# Shaping a Helical Minibinder Against an ABM Domain Protein

Target, an ABM domain-containing protein from a Flavobacteriaceae bacterium: MKKLLLLVFSYVLLSCSQTHSEKTNSSVEETQIINDKDNKDLIVLVEWSINEGSEVGLEEWSDAWAKMVIDSEPLTTGWRFFINEDRSRVTMYESYKTWEGLMHHDKRITEGDLKDRLPEVFARYKFEGVTVLGPVTDELKQFFVDLGFDKAMKDSNDQLIEFDYRTSIGGYTKK

Starting binder, 76 residues: MKEEVTELYDEFDEAESEEELEDIEERVEELMEEVQEAMEESEDDSGAKAAYRALYNWAAFLLERVRARLRALRAQ

The site combines a largely nonpolar helical patch (Leu118, Pro119, Phe122, Ala123) with Thr110, Lys115 and a mostly loop segment from Leu147 to Ala152. The binder lays its third helix across this surface, with its first helix beside Lys115. Residues numbered above 76 belong to the target, and lower numbers are the binder's unless stated otherwise.

All structures and outcomes here are computed predictions, with no measured affinities behind them. Each variant is made from, and compared with, the best design so far, called the template.

## 1. R65Y

Arg65, in helix 3, rests against Thr110 and hydrogen-bonds to the backbone of Thr110 and Leu147. With tyrosine here, the variant scores below the template and cannot be placed reliably on the target. A rigid phenol may struggle to replace a flexible hydrogen-bond donor in this setting.

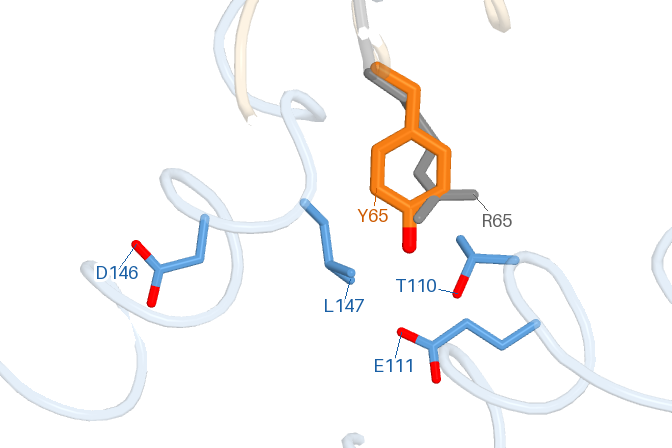
R65Y laid onto the earlier pose near Thr110 and Leu147, with the old side chain gray, the new one orange and target residues blue. Here and below, any dashes link polar atoms that lie close in one sampled model; a bond that most other predictions lack is treated as absent in the text.

## 2. F61Y

Phe61, in helix 3, nestles among Leu118, Phe122, Phe149 and Ala152. Adding a hydroxyl reduces predicted binding and leaves the pose uncertain. These nonpolar neighbors probably offer no partner to repay the cost of stripping water from it.

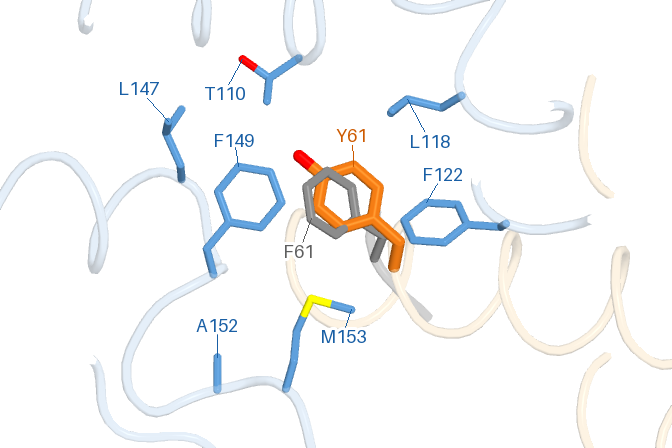
F61Y among Leu118, Phe122, Phe149 and Ala152.

## 3. R65Q/A68E

Arg65 bonds to the target's backbone, while Ala68, a turn further along, grazes Val145 through Gly148. The variant ranks far lower, with no dependable binding mode. Glutamine may fall short of arginine's partners, and glutamate may be repelled by Asp146, but the effects cannot be separated.

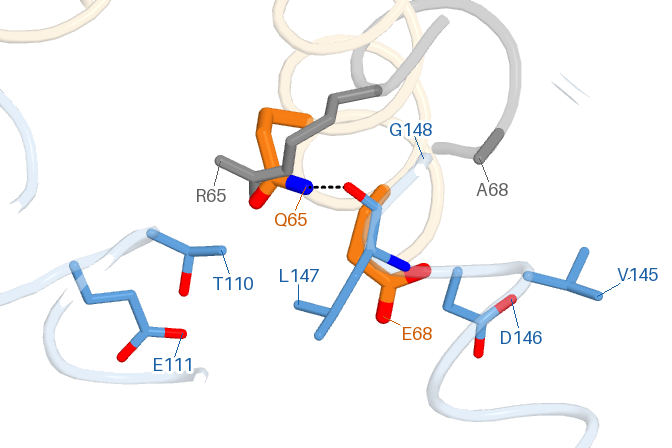
R65Q/A68E near Thr110, Asp146 and Leu147.

## 4. D45K/W58F

Asp45, in a binder loop, lies near the like-charged Glu52 of the target; Trp58, in helix 3, covers Leu118, Pro119 and Phe122. Together the edits are predicted to destabilize the complex greatly, and no clear pose emerges. Any benefit from reversing the charge is not enough, and neither edit alone can be blamed.

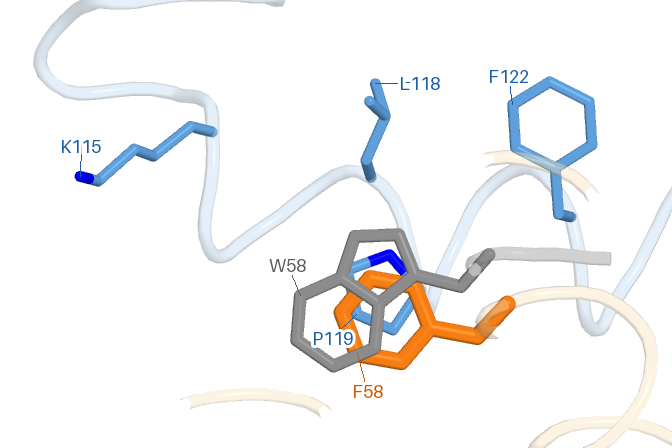
W58F beside Leu118, Pro119 and Phe122.

## 5. D13V

Asp13, in helix 1, forms a salt bridge with Lys115. The valine variant is predicted to bind more tightly and becomes the template. Val13 lies against Glu111 and Lys115, although Asp10 now sits near the like-charged Asp116. An exposed salt bridge is often worth little, and valine may do better by touching the carbon stems of both side chains without bringing negative charge near Glu111.

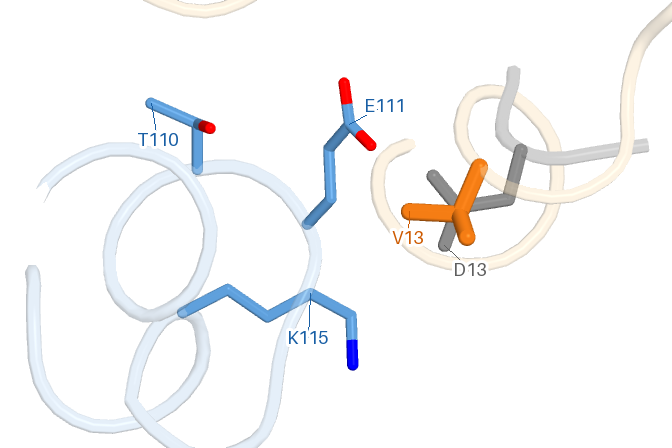
D13V beside Glu111 and Lys115.

## 6. E64R

Glu64, in helix 3, contacts Ala152. Arginine scores far below the template, and the binder's position becomes uncertain. Lys151 and Lys154 lie in this stretch of the target, so electrostatic repulsion is a plausible cause.

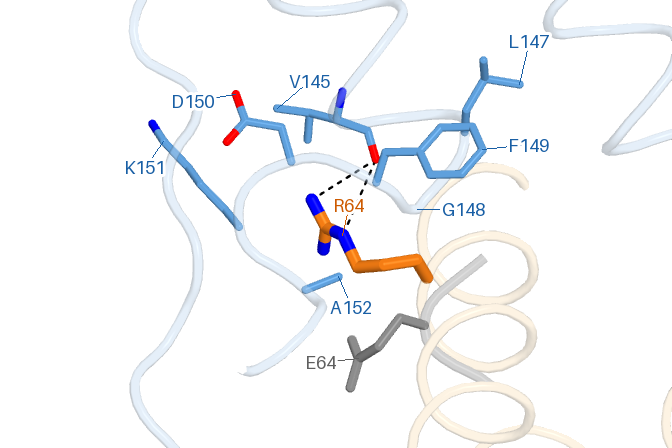
E64R near Lys151 and Ala152.

## 7. R65Y

In the Val13 template, Arg65 touches Thr110 and Leu147, pairs with Glu111 and hydrogen-bonds to the Leu147 backbone. This time tyrosine leaves predicted binding essentially unchanged, and the template stays.

The binder shifts, with Tyr65 keeping the backbone bond and meeting Gly148, Phe149 and Met153. Asn57 gains contacts with Ala123 and the target's Asn51, while Val13 leaves Lys115 and Ala54 leaves Ala123. Gains and losses appear to cancel, suggesting that tolerance of tyrosine depends on the surrounding sequence and pose.

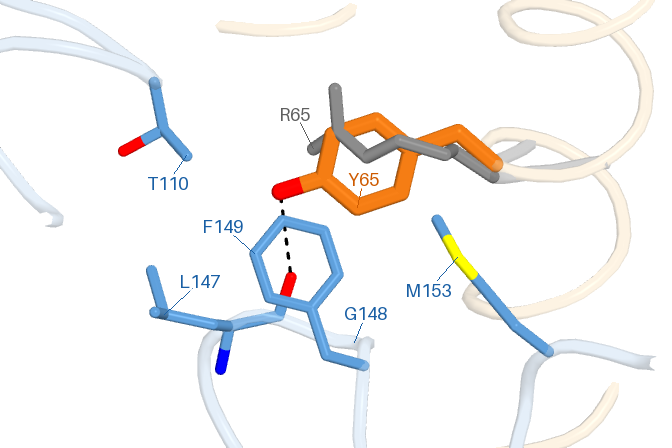
R65Y near Leu147, Gly148, Phe149 and Met153, with the old binder laid onto the new pose.

## 8. W58F

Trp58, spanning Leu118, Pro119 and Phe122, now changes on its own. The variant ranks lower. Phe58 keeps Leu118 and Pro119 but loses Phe122, and Arg65 slips off Thr110. In this template, the smaller ring may retain much of tryptophan's bulk while giving up useful reach.

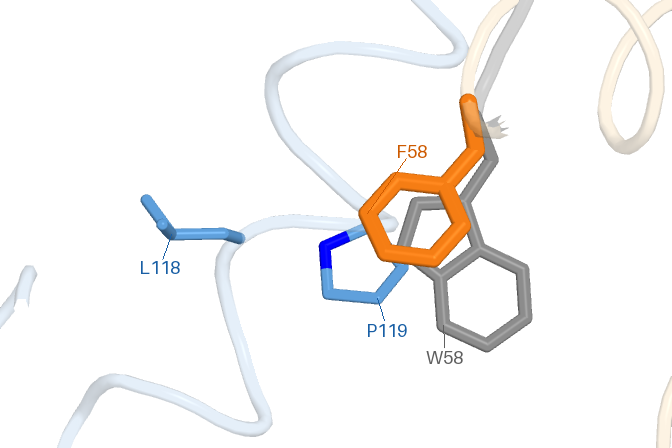
W58F beside Leu118 and Pro119, with the old binder laid onto the new pose.

## 9. N57I

Asn57, in helix 3, only brushes Phe122 and Lys126. With isoleucine, predicted binding is reduced. Yet Ile57 sits against Phe122, and Trp58 gains a hydrogen bond to the Lys115 backbone, so the contacts do not explain the decline.

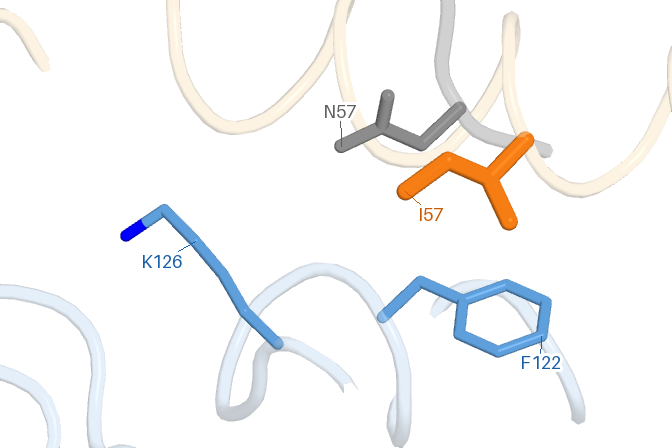
N57I near Phe122 and Lys126.

## 10. K2F

Lys2, at the start of helix 1, touches Pro119. Phenylalanine scores about level with the template and is not carried forward. It makes the same contact, suggesting that a ring adds little over lysine's carbon chain here.

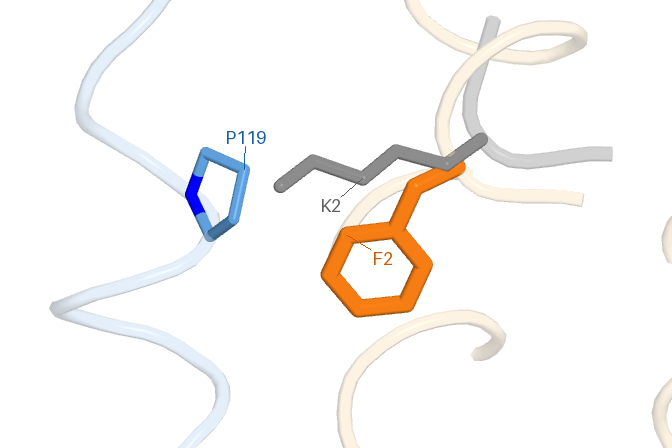
K2F beside Pro119.

## 11. Y9M

Tyr9, in helix 1, lies against Lys115 and Leu118. The methionine variant is predicted to bind much more weakly and finds no well-defined pose. A flexible chain probably cannot reproduce the fit of tyrosine's flat ring.

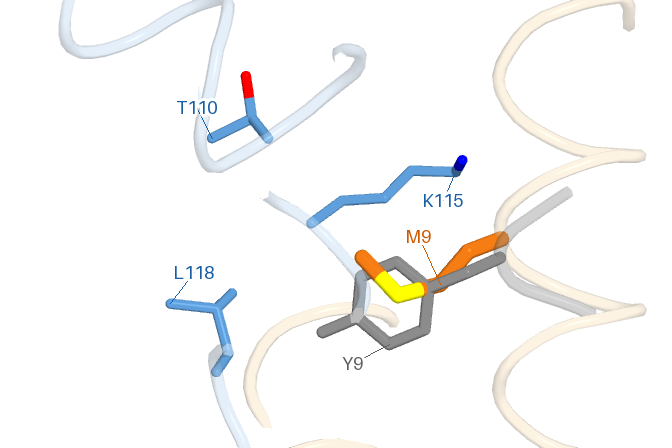
Y9M near Thr110, Lys115 and Leu118.

## 12. A54I/E64A

Ala54, in helix 3, touches Ala123, and Glu64 touches Ala152. The double edit ranks below the template. Ile54 reaches Pro119 as well as Ala123, Ala64 meets Gly148, and Ala68 gains Asp146, but Trp58 loses Leu118. Added bulk at 54 may displace the helix, though removing the acid at 64 could also be responsible.

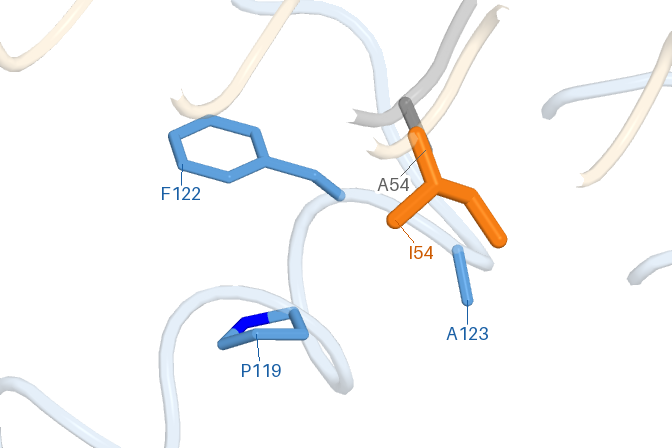
A54I near Pro119, Phe122 and Ala123.

## 13. A54Y

Ala54, whose methyl group meets Ala123, is replaced alone. Tyrosine is predicted to destabilize the complex severely, and the model settles on no trustworthy arrangement. The gap between the helices is probably too narrow for a ring.

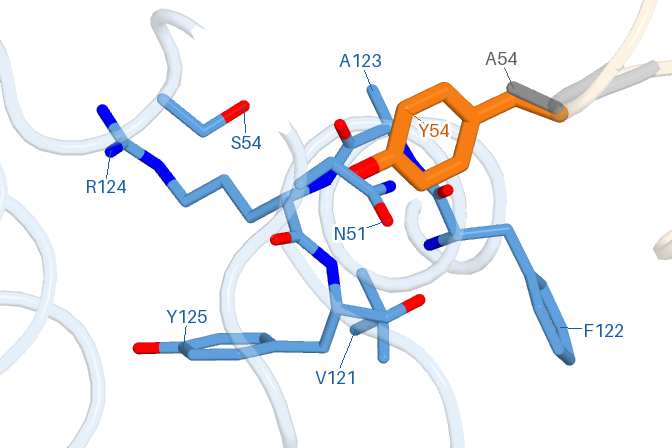
A54Y laid onto the earlier pose near Phe122, Ala123 and Arg124.

## 14. Y9W/V13K

Tyr9 contacts Lys115 and Leu118, while Val13 contacts Glu111 and Lys115. The variant scores far below the template.

Trp9 exchanges Leu118 for Thr110, and Lys13 only skims Glu111. Phe61 gains Thr110 and Arg53 reaches the target's Asn51, but Trp58 loses Phe122. Either the larger ring or the positive charge near Lys115 could be unsettling the fit.

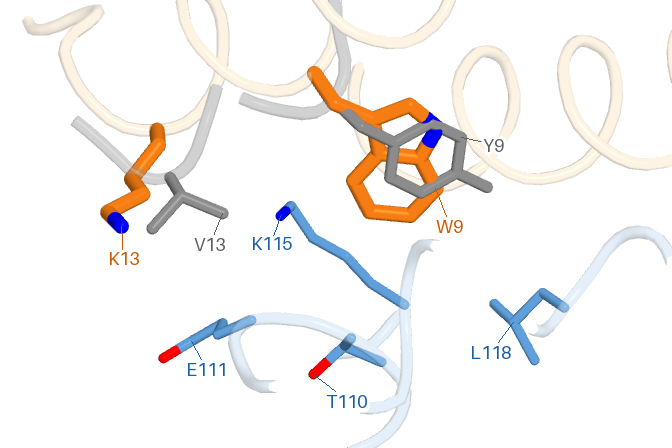
Y9W/V13K near Thr110, Glu111, Lys115 and Leu118.

## 15. A54G

This edit removes the methyl group with which Ala54 touches Ala123. Predicted binding is improved, and the variant becomes the template.

Gly54 makes only glancing contact with Pro119, Phe122 and Ala123. Elsewhere, Lys2 hydrogen-bonds to the Asp116 backbone and Arg53 meets the target's Asn51. Val13 leaves Lys115, but the like-charge pairings of Asp10 and Asp45 disappear. Glycine usually costs helix stability, yet here it may let the binder settle more comfortably, consistent with the poor showing of larger residues.

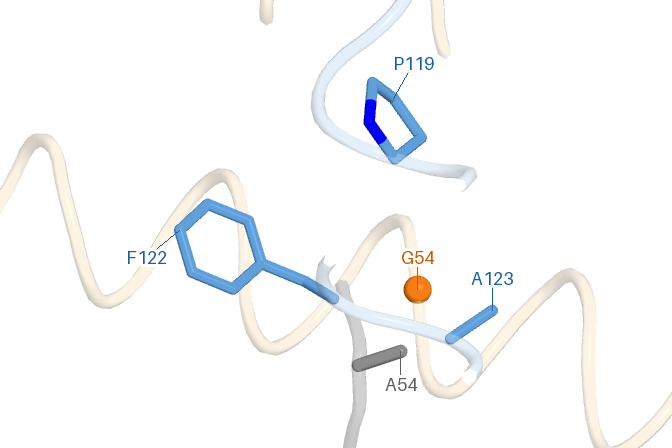
A54G near Pro119, Phe122 and Ala123.

## 16. A50R

Ala50, in helix 3, lightly touches Ala123. The arginine variant ranks far lower. Arg50 merely grazes Ala123 and the target's Gly53, while Arg53 loses its hydrogen bonds to the target's Ser54 and the Ala123 backbone. Glu64 also trades Lys154 for Met153. The new arginine may crowd or repel Arg53, a turn away, without supplying bonds of its own.

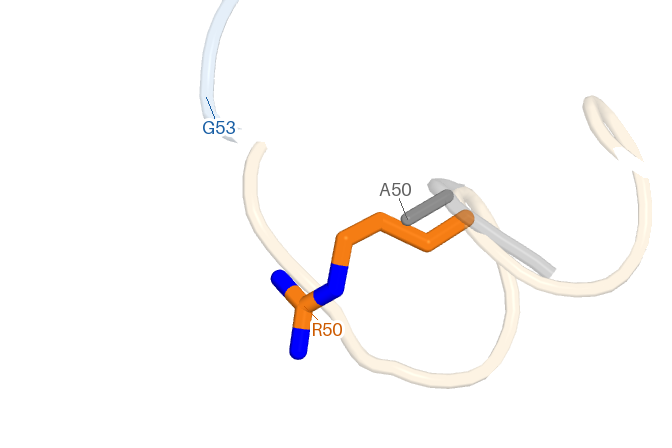
A50R near the target's Gly53.

## 17. W58T

In the Gly54 template, Trp58 spreads over Lys115, Asp116, Leu118, Pro119 and Phe122 and hydrogen-bonds to the Lys115 backbone. Threonine is predicted to stabilize the complex, and this variant takes over as the template.

Thr58 touches just Leu118 and Pro119, but Tyr9 gains Leu118 and Leu55 gains Pro119. A compact side chain may let its neighbors close in, as the bulkier phenylalanine did not. The templates differ, however, so the benefit may depend on Gly54.

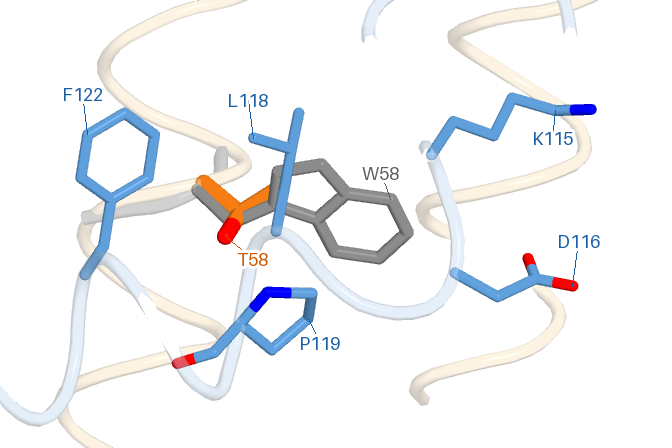
W58T near Lys115, Leu118, Pro119 and Phe122.

## 18. T6S/R71H

Thr6, in helix 1, rests on Lys115 and hydrogen-bonds to Asp116; Arg71, late in helix 3, brushes Lys151. The variant scores above the template and replaces it. Ser6 hydrogen-bonds to both Lys115 and Asp116, while His71 makes no lasting target contact. The added bond or the reduced positive charge near Lys151 could account for the gain, and neither is tested alone.

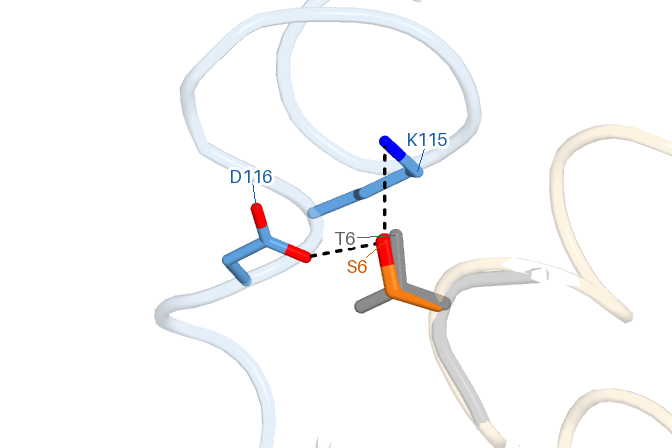
T6S beside Lys115 and Asp116.

## The resulting design

The best design carries T6S/D13V/A54G/W58T/R71H. It ranks far above the starting binder, and its interface is predicted with confidence.

Final sequence: MKEEVSELYDEFVEAESEEELEDIEERVEELMEEVQEAMEESEDDSGAKAAYRGLYNTAAFLLERVRARLHALRAQ

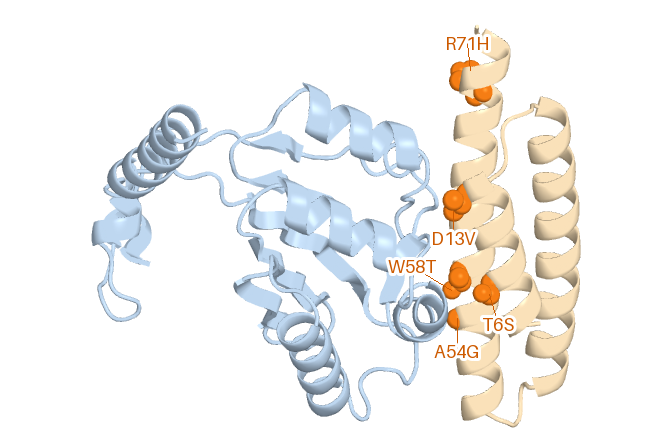
The whole final complex, with the target pale blue, the binder pale orange and side chains that differ from the start as orange spheres.

## What this target wants from a binder

The predictions favor a nonpolar center that lets the helices fit closely. Phe61 carries it, meeting Phe122, Phe127, Phe149, Ala152 and Met153 in the final model. Tyr9 covers Thr110, Lys115 and Leu118, and neither replacement tried matches it. Glycine at 54 and, alongside it, threonine at 58 suit the surface around Pro119, which Leu55 also touches.

At the rim, the models favor polar groups with specific partners. Ser6 bonds to Lys115 and Asp116, Asp10 pairs with Lys115, and Glu64 pairs with Lys154. Arg53 bonds to the target's Ser54 and the backbone of its Glu52 and Ala123. Asn57, Arg65 and Arg69 hydrogen-bond to the backbone of Phe122, Leu147 and Asp146, respectively, although Arg53, Asp10 and Arg69 are never varied. Beside Glu111, position 13 does better with valine than aspartate.

The predictions disfavor a hydroxyl on the ring at 61, bulk at 54, arginine at 50 or 64, isoleucine at 57, methionine at 9 and phenylalanine at 58. Tyrosine at 65 at best breaks even. Overall, they favor small side chains where the helices approach closely, which appears to let neighboring residues reach their partners.